# Exploring a nanobody's interface with an Immunity protein 35 domain

The target is an Immunity protein 35 domain-containing protein from Alteromonadales, possibly just one domain of it: MKINAERAFKILGDELDKLSKESGCELGVIYEDTIQTKDGWIFFYNSSEFLITGDPMDSLAGNGPVFISREGDVKVLDSGRDWEEQL

The starting binder is a nanobody: QVQLQESGGGLVQAGGSLRLSCAASGSLRNVYLMGWYRQAPGKQRELVAAILPNGAPYYANSVKGRFTISRDNAANTVYLQMNSLKPEDTAVYYCNVQLKYGRFYFLAYWGQGTQVTVSS

The two are predicted to dock like this:
């Protein structure tokens, strides 16, 4: 069963909740950077504080983007490689 | 692709000093920052210091006044001068380079880490 973007955003919310607990900070989606591919969506994020302040001390490192397939599968990508190389 | 080579770690007595170096090579376009993270056993990796291309330094509160970050742009090298070291500074120190990918997202490259051990 293929999912739509609205369902993908729901799944993303659940994944970001997990990542937030691991990193210890609130996370925000960088919606202008979202990429839709034929196989799914790539969502970029950073700490919510950084998105507000722009302060490098608030920015995450290693926060690779989240890929969500059209089947609803989730893969957290490596931040040190182009996303094309990981799908 | 960016490769990072750290050096300068070791064992030192409390109150001592160490200088870490990190040489960066590869595709270094649109650098957002260079910096140092550290990770102690059982702890999360934390930012220690960062330096922007314009030379502006940023420090974690726990190291302000004791550590100094600097860079040599011609050599693509970043340094961390660590003075007045405390046992709490014991950790693996990782060099980090971030390249602009978007306004708020960056590609992140890491060194393999260099151990710093501060004995009491």
């Amino acid at each position: 069963m293929k999912i739509n973007a609205e369902r993908a955003f729901k799944i993303l919310g659940d994944e970001l909740d997990k990542l937030s607990k691991e990193s210890g900070c609130e996370l925000g989606v960088i919606y202008e950077d979202t990429i839709q591919t034929k196989d799914g969506w790539i969502f970029f994020y950073n700490s919510s504080e950084f998105l507000i302040t722009g302060d490098p001390m608030d920015s995450l490192a290693g926060n690779g983007p989240v890929f969500i397939s059209r089947e609803g599968d989730v893969k957290v990508l490596d931040s040190g490689r182009d996303w094309e190389e990981q799908l | 692709q960016v490769q990072l080579q750290e050096s300068g770690g070791g064992l030192v007595q409390a109150g001592g000093s160490l200088r870490l170096s990190c040489a960066a090579s590869g595709s270094l376009r649109n650098v957002y920052l260079m910096g140092w993270y550290r990770q102690a056993p059982g702890k999360q990796r934390e930012l220690v210091a960062a330096i922007l291309p314009n030379g502006a330094p940023y420090y974690a509160n726990s190291v302000k006044g004791r550590f100094t970050i600097s860079r040599d742009n011609a050599a693509n090298t970043v340094y961390l001068q660590m003075n007045s070291l405390k046992p709490e500074d014991t950790a693996v120190y990782y060099c980090n380079v971030q390249l602009k990918y978007g306004r708020f997202y960056f590609l992140a490259y890491w060194g393999q880490g260099t151990q710093v051990t501060v004995s009491s």

The site combines hydrophobic target residues, including Ile30, Phe44, Phe50, Leu51, Pro56 and Met57, with a more polar loop around Ser79. The nanobody engages it mainly through its third binding loop, CDR3, helped by CDR1, CDR2 and the framework.

Numbering runs sequentially along each chain rather than following an antibody scheme. Each trial modifies the baseline, the best design so far. All structures and outcomes here are computed, not measured, and real binding may differ.

## Trial 1: Q98L

Gln98 in CDR3 lightly brushes the target's Leu60 and Ala61. It would seem that Q98L leaves predicted affinity far lower. The model can no longer place the binder confidently, an effect that such faint contacts do not explain.

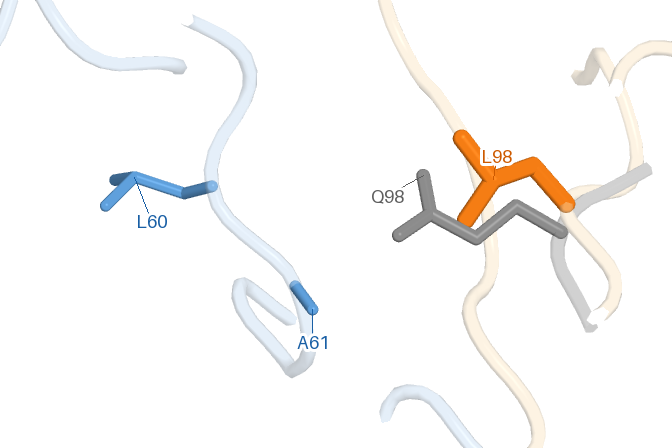
Q98L beside Leu60 and Ala61, with the old side chain gray, the new one orange and target residues blue. Throughout, dashed lines are the polar contacts of just the one model drawn; the text follows the consensus of the predictions, so the two can differ.

## Trial 2: Y32D+Y101Q+F106L

CDR1's Tyr32 rests on target Pro56. In CDR3, Tyr101 meets target Phe44 and hydrogen-bonds to target Trp83, while Phe106 lies against target Phe50. Set against the baseline, Y32D+Y101Q+F106L shows far inferior computed binding. No reliable pose emerges. Removing three aromatic rings probably costs too much packing, though no single replacement can be blamed.

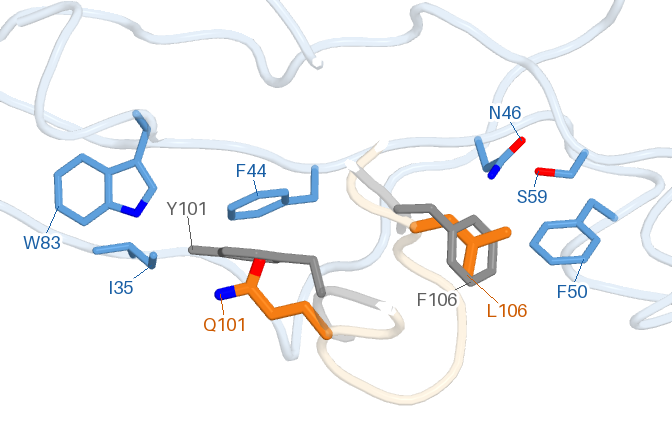
F106L and Y101Q near target Phe44, Phe50 and Trp83.

## Trial 3: L33Y+Y101F

CDR1's Leu33 grazes target Pro56, and Tyr101 contacts the target's Phe44 and Trp83. With L33Y+Y101F installed, the nanobody is predicted to be a much poorer binder. Its placement becomes uncertain, perhaps because position 101 loses its hydroxyl, or because tyrosine fits badly at 33.

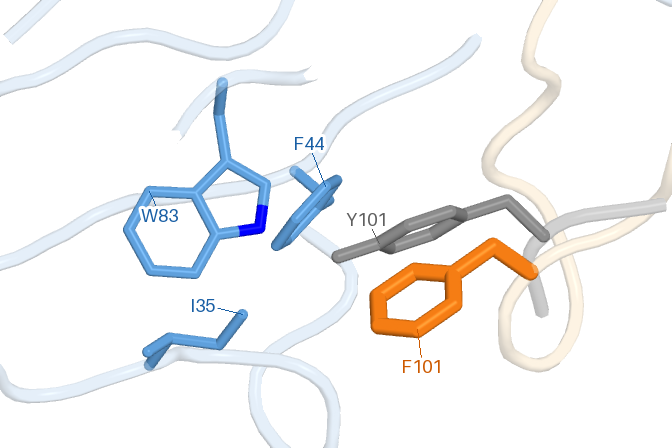
Y101F near target Ile35, Phe44 and Trp83.

## Trial 4: Y58S+A108L

CDR2's Tyr58 covers the target's Pro56 and Met57, while CDR3's Ala108 shares a backbone hydrogen bond with target Ser79. The model suggests that Y58S+A108L leaves affinity far lower than before. It finds no convincing complex. Serine may give up useful packing, or leucine may crowd the backbone pairing.

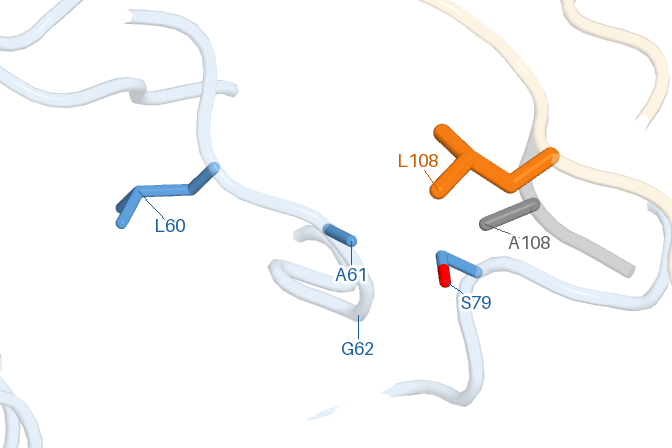
A108L near target Ala61, Gly62 and Ser79.

## Trial 5: Y105I

CDR3's Tyr105 nestles against the target's Phe44, Asn63 and Pro65. If we introduce Y105I, we see much looser predicted binding. This replacement alone leaves the pose unresolved, suggesting that a short, branched side chain cannot stand in for the broad tyrosine ring.

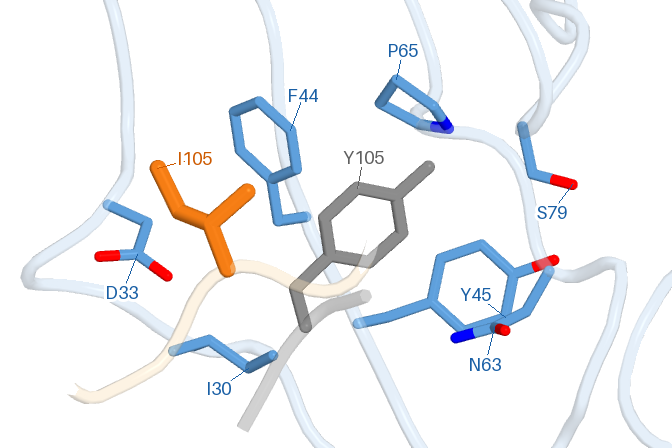
Y105I overlaid on the baseline pose, near target Phe44, Asn63 and Pro65.

## Trial 6: A108D

The binder's Ala108 holds target Ser79 through its backbone. It would seem that A108D leaves predicted affinity higher, and it becomes the baseline. Aspartate keeps the backbone pairing and adds hydrogen bonds to target Ser79 and the backbone of target Gly62. Its carboxylate probably satisfies polar groups that alanine's methyl cannot.

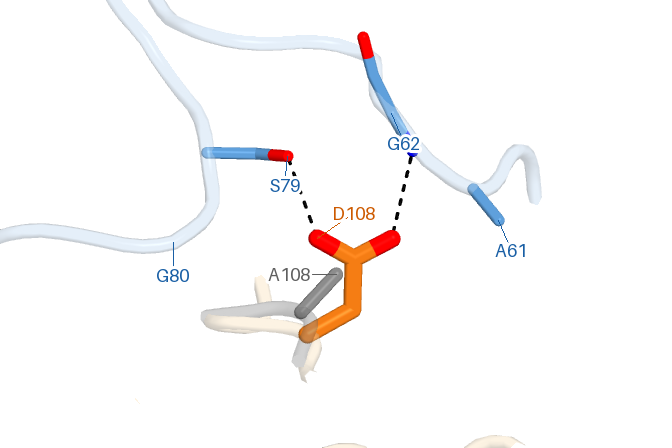
A108D near target Gly62, Ser79 and Gly80.

## Trial 7: F104S+Y109F

In CDR3, Phe104 covers the target's Ile30, Phe50 and Leu51, while Tyr109 skims target Gly80. Against the baseline, the modelled binding of F104S+Y109F is inferior. Ser104 keeps a backbone hydrogen bond to target Asn46 but reaches only Ile30 in that hydrophobic patch. The lost coverage probably outweighs gains elsewhere, including Phe109 settling against target Gly80.

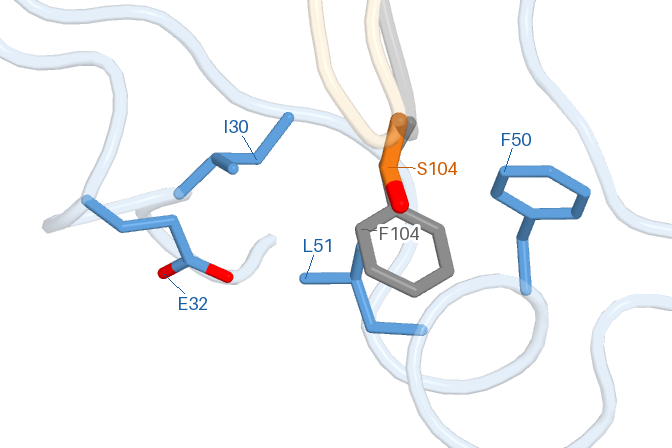
F104S near target Ile30, Phe50 and Leu51.

## Trial 8: Y59W+F104W

CDR2's Tyr59 just reaches target Met57, and the binder's Phe104 sits on the hydrophobic patch. With Y59W+F104W installed, the nanobody is expected to be an inferior binder. Both tryptophans keep their predecessors' partners, so the contacts offer no clear explanation.

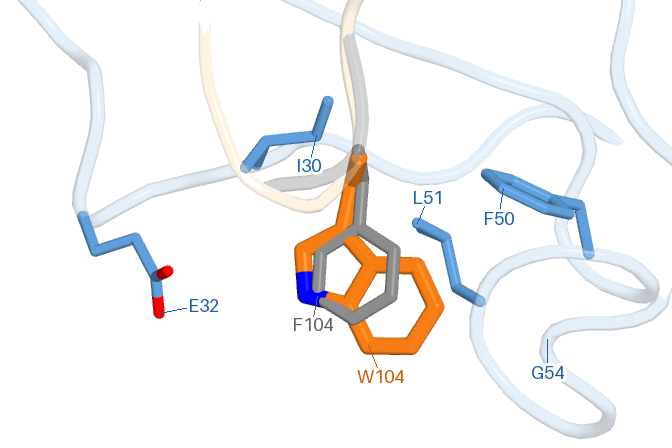
F104W near target Ile30, Phe50 and Leu51.

## Trial 9: Y59I+F104Y+L107S

Alongside the binder's Tyr59 and Phe104, this trial changes CDR3's Leu107, which brushes the target's Ser79, Arg81 and Asp82. The model suggests that Y59I+F104Y+L107S leaves affinity far lower. No dependable pose remains. Leu107 might help shape the loop, but the three effects cannot be separated.

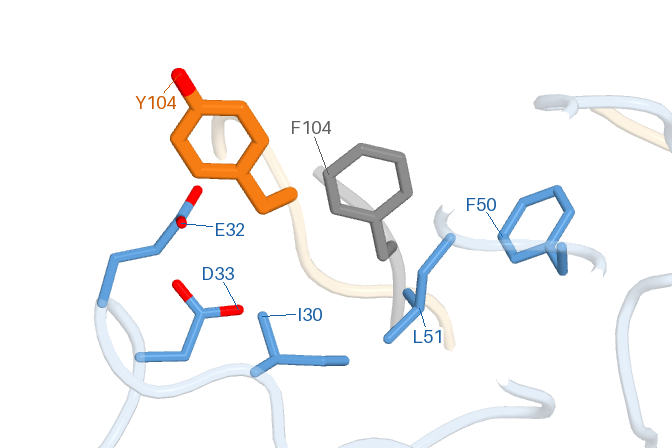
F104Y overlaid on the baseline pose, near target Ile30, Phe50 and Leu51.

## Trial 10: G102S

CDR3's Gly102 makes only glancing contact with target Asp33. If we introduce G102S, predicted binding holds about steady, and the baseline keeps glycine. Serine does hydrogen-bond to target Asp33, but may simply be replacing a bond to water.

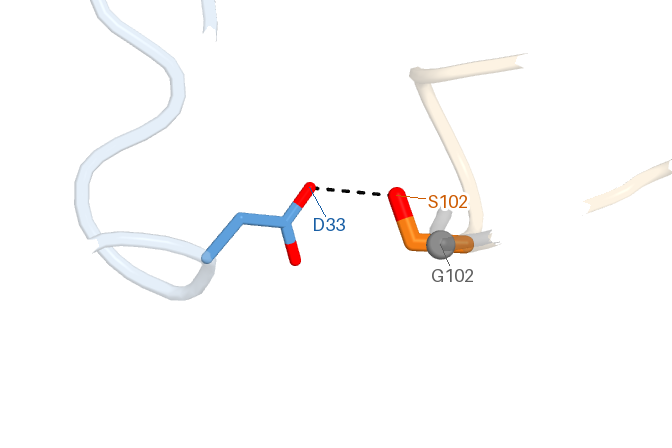
G102S beside target Asp33.

## Trial 11: V31L+G102S+F104Y

CDR1's Val31 has no lasting target contact, Gly102 borders target Asp33, and Phe104 covers the target's Ile30, Phe50 and Leu51. It would seem that V31L+G102S+F104Y leaves computed affinity higher, so all three carry forward.

Leu31 stays off the interface, Ser102 bonds to target Asp33, and Tyr104 preserves the ring's contacts. The binder's Asp108 also settles against target Ala61. Since G102S alone is neutral, the gain probably involves another replacement or the combination.

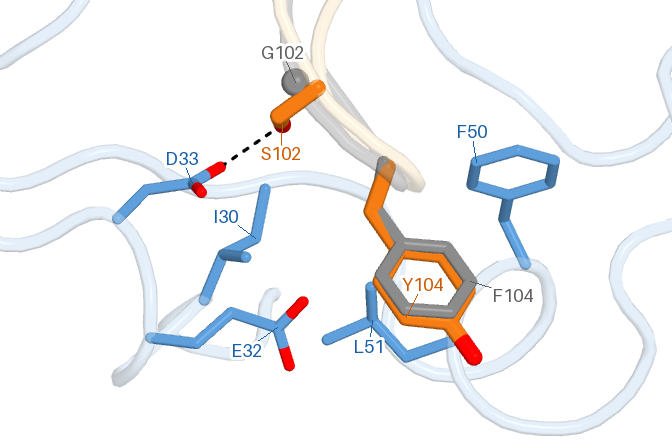
F104Y and G102S near target Ile30, Asp33, Phe50 and Leu51.

## Trial 12: Y105L+F106W

The binder's Tyr105 lies against target Phe44, Asn63 and Pro65, and its Phe106 against target Phe50. Compared with the baseline, Y105L+F106W has far inferior predicted binding. The model cannot settle on a pose. As with Y105I, losing the ring at 105 is a plausible cause, although tryptophan's bulk may contribute.

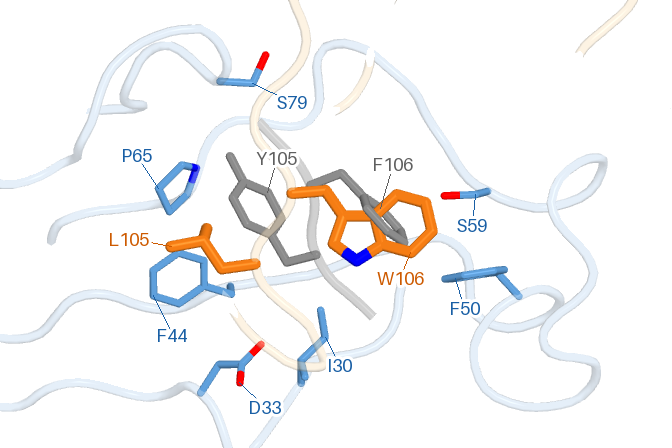
Y105L and F106W overlaid on the baseline pose, near target Phe44, Phe50 and Pro65.

## Trial 13: Y101N+D108S

The binder's Tyr101 leans on target Phe44, while its Asp108 bonds to target Gly62 and Ser79. With Y101N+D108S installed, the nanobody is predicted to be a far weaker binder. Asn101 finds no stable partner, and Ser108 only skims the target. Losing aspartate's hydrogen bonds probably explains part of the drop.

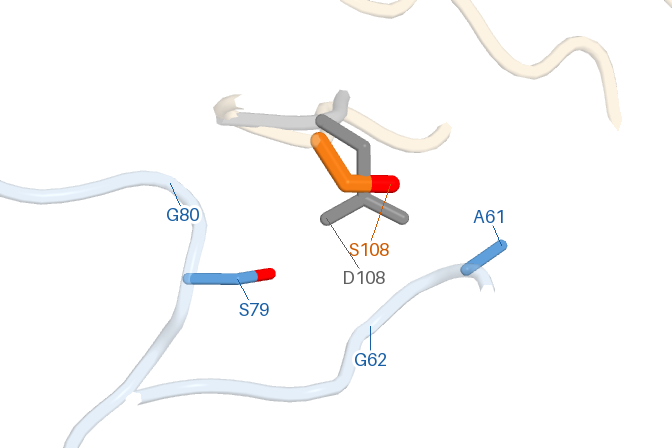
D108S near target Ala61, Gly62 and Ser79.

## Trial 14: Y58K+K100R

The binder's Tyr58 rests on target Pro56 and Met57, whereas CDR3's Lys100 has no consistent target contact. The model suggests that Y58K+K100R leaves affinity higher than before, and both join the baseline.

Lys58 stays against target Met57 and forms a salt bridge with target Asp55, while Arg100 remains unengaged. Elsewhere, Tyr32 regains packing against target Pro56, and Asp108 eases off target Ala61. Charge pairing is a plausible benefit, though neither replacement is tested alone.

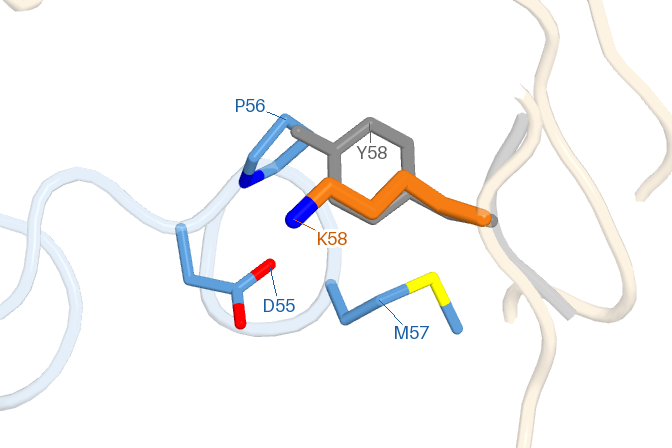
Y58K near target Asp55, Pro56 and Met57.

## Trial 15: S102D+L107D

The binder's Ser102 bonds to target Asp33, and its Leu107 grazes target Ser79, Arg81 and Asp82. If we introduce S102D+L107D, we see much looser modelled binding. No trustworthy pose emerges. Each new carboxylate would sit near a target aspartate, making repulsion a likely cause.

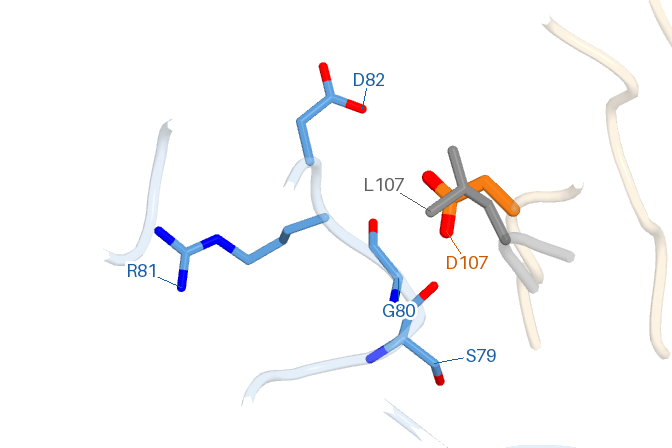
L107D overlaid on the baseline pose, near target Ser79, Arg81 and Asp82.

## Trial 16: Y104D+L107W

The binder's Tyr104 covers target Ile30, Phe50 and Leu51, while its Leu107 borders the target's Ser79 loop. It would seem that Y104D+L107W leaves predicted affinity far lower.

Asp104 keeps the same neighbors, probably at the cost of burying a charge against hydrophobic surface. Trp107 reaches the target's Phe44, Pro65 and Ser79, and may displace the binder's Tyr105, which loses target Pro65.

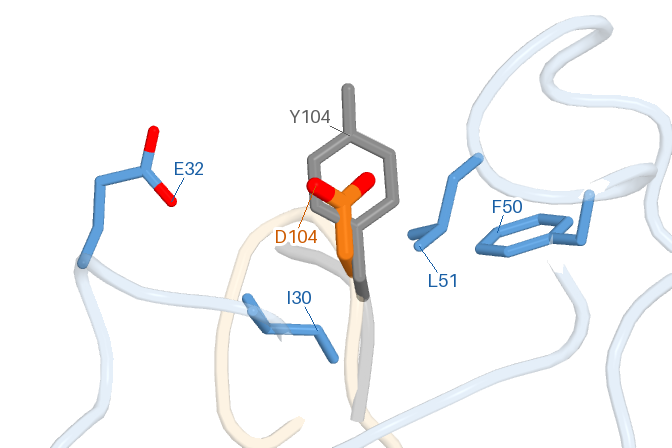
Y104D near target Ile30, Phe50 and Leu51.

## Trial 17: F106R

The binder's Phe106 meets the ring of target Phe50. Set against the baseline, F106R shows far inferior computed binding. Arginine still reaches that ring, but the binder's Tyr105 trades contact with target Pro65 for a hydrogen bond to the backbone of target Asn63. A flexible, charged side chain probably supports this hydrophobic cluster poorly.

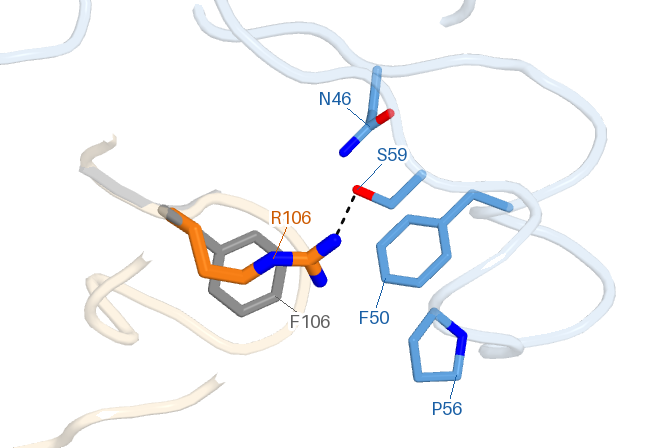
F106R near target Asn46, Phe50 and Pro56.

## Trial 18: L33F+Y101R

The binder's Leu33 only brushes target Pro56, and its Tyr101 rests on target Phe44. With L33F+Y101R installed, the nanobody is predicted to be a superior binder, and both replacements stay.

Phe33 presses against target Pro56, Arg101 forms a salt bridge with target Asp82, and Leu107 now sits firmly against the target's Arg81 and Asp82. Fuller packing, charge pairing or both may account for the gain.

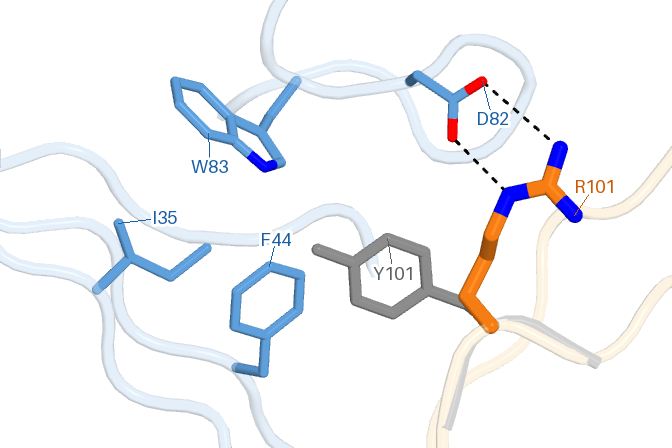
Y101R near target Phe44, Asp82 and Trp83.

## The resulting design

The best design overall carries V31L+L33F+Y58K+K100R+Y101R+G102S+F104Y+A108D. It is predicted to bind far better than the start, with a confidently modelled interface.

Its sequence is: QVQLQESGGGLVQAGGSLRLSCAASGSLRNLYFMGWYRQAPGKQRELVAAILPNGAPKYANSVKGRFTISRDNAANTVYLQMNSLKPEDTAVYYCNVQLRRSRYYFLDYWGQGTQVTVSS

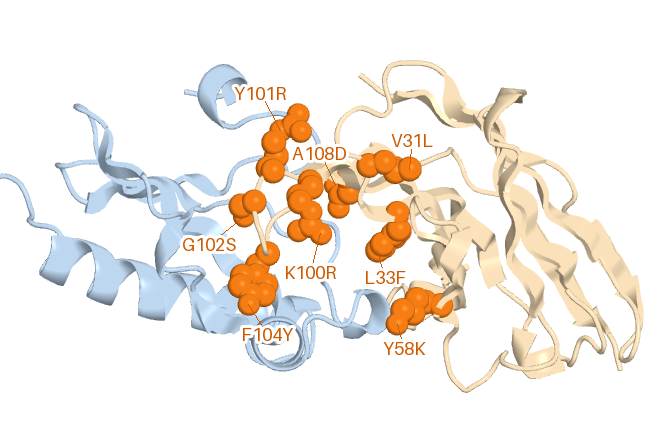
The final complex, with the target pale blue, the binder pale orange and side chains that differ from the start as orange spheres.

## What this target wants

The predictions favor an aromatic core in CDR3: tyrosine or phenylalanine at 104 over the target's Ile30, Phe50 and Leu51, tyrosine at 105 against target Phe44 and Pro65, and phenylalanine at 106 against target Phe50. Aspartate at 108, bonding to target Gly62 and Ser79, is the only improvement isolated by a single replacement. The binder's Gln98 is worth keeping despite its faint contacts.

Around that core, favored combinations place Phe33 on target Pro56, Arg101 opposite target Asp82, and Lys58 along target Pro56 and Met57. That lysine's salt bridge is absent from the final model, so its charge may not be what matters.

The predictions argue against aliphatic side chains at binder position 105 and arginine at 106. With less certainty, because these come in combinations, they also disfavor serine, aspartate or tryptophan at 104, and acidic side chains facing the target's Asp33 and Asp82.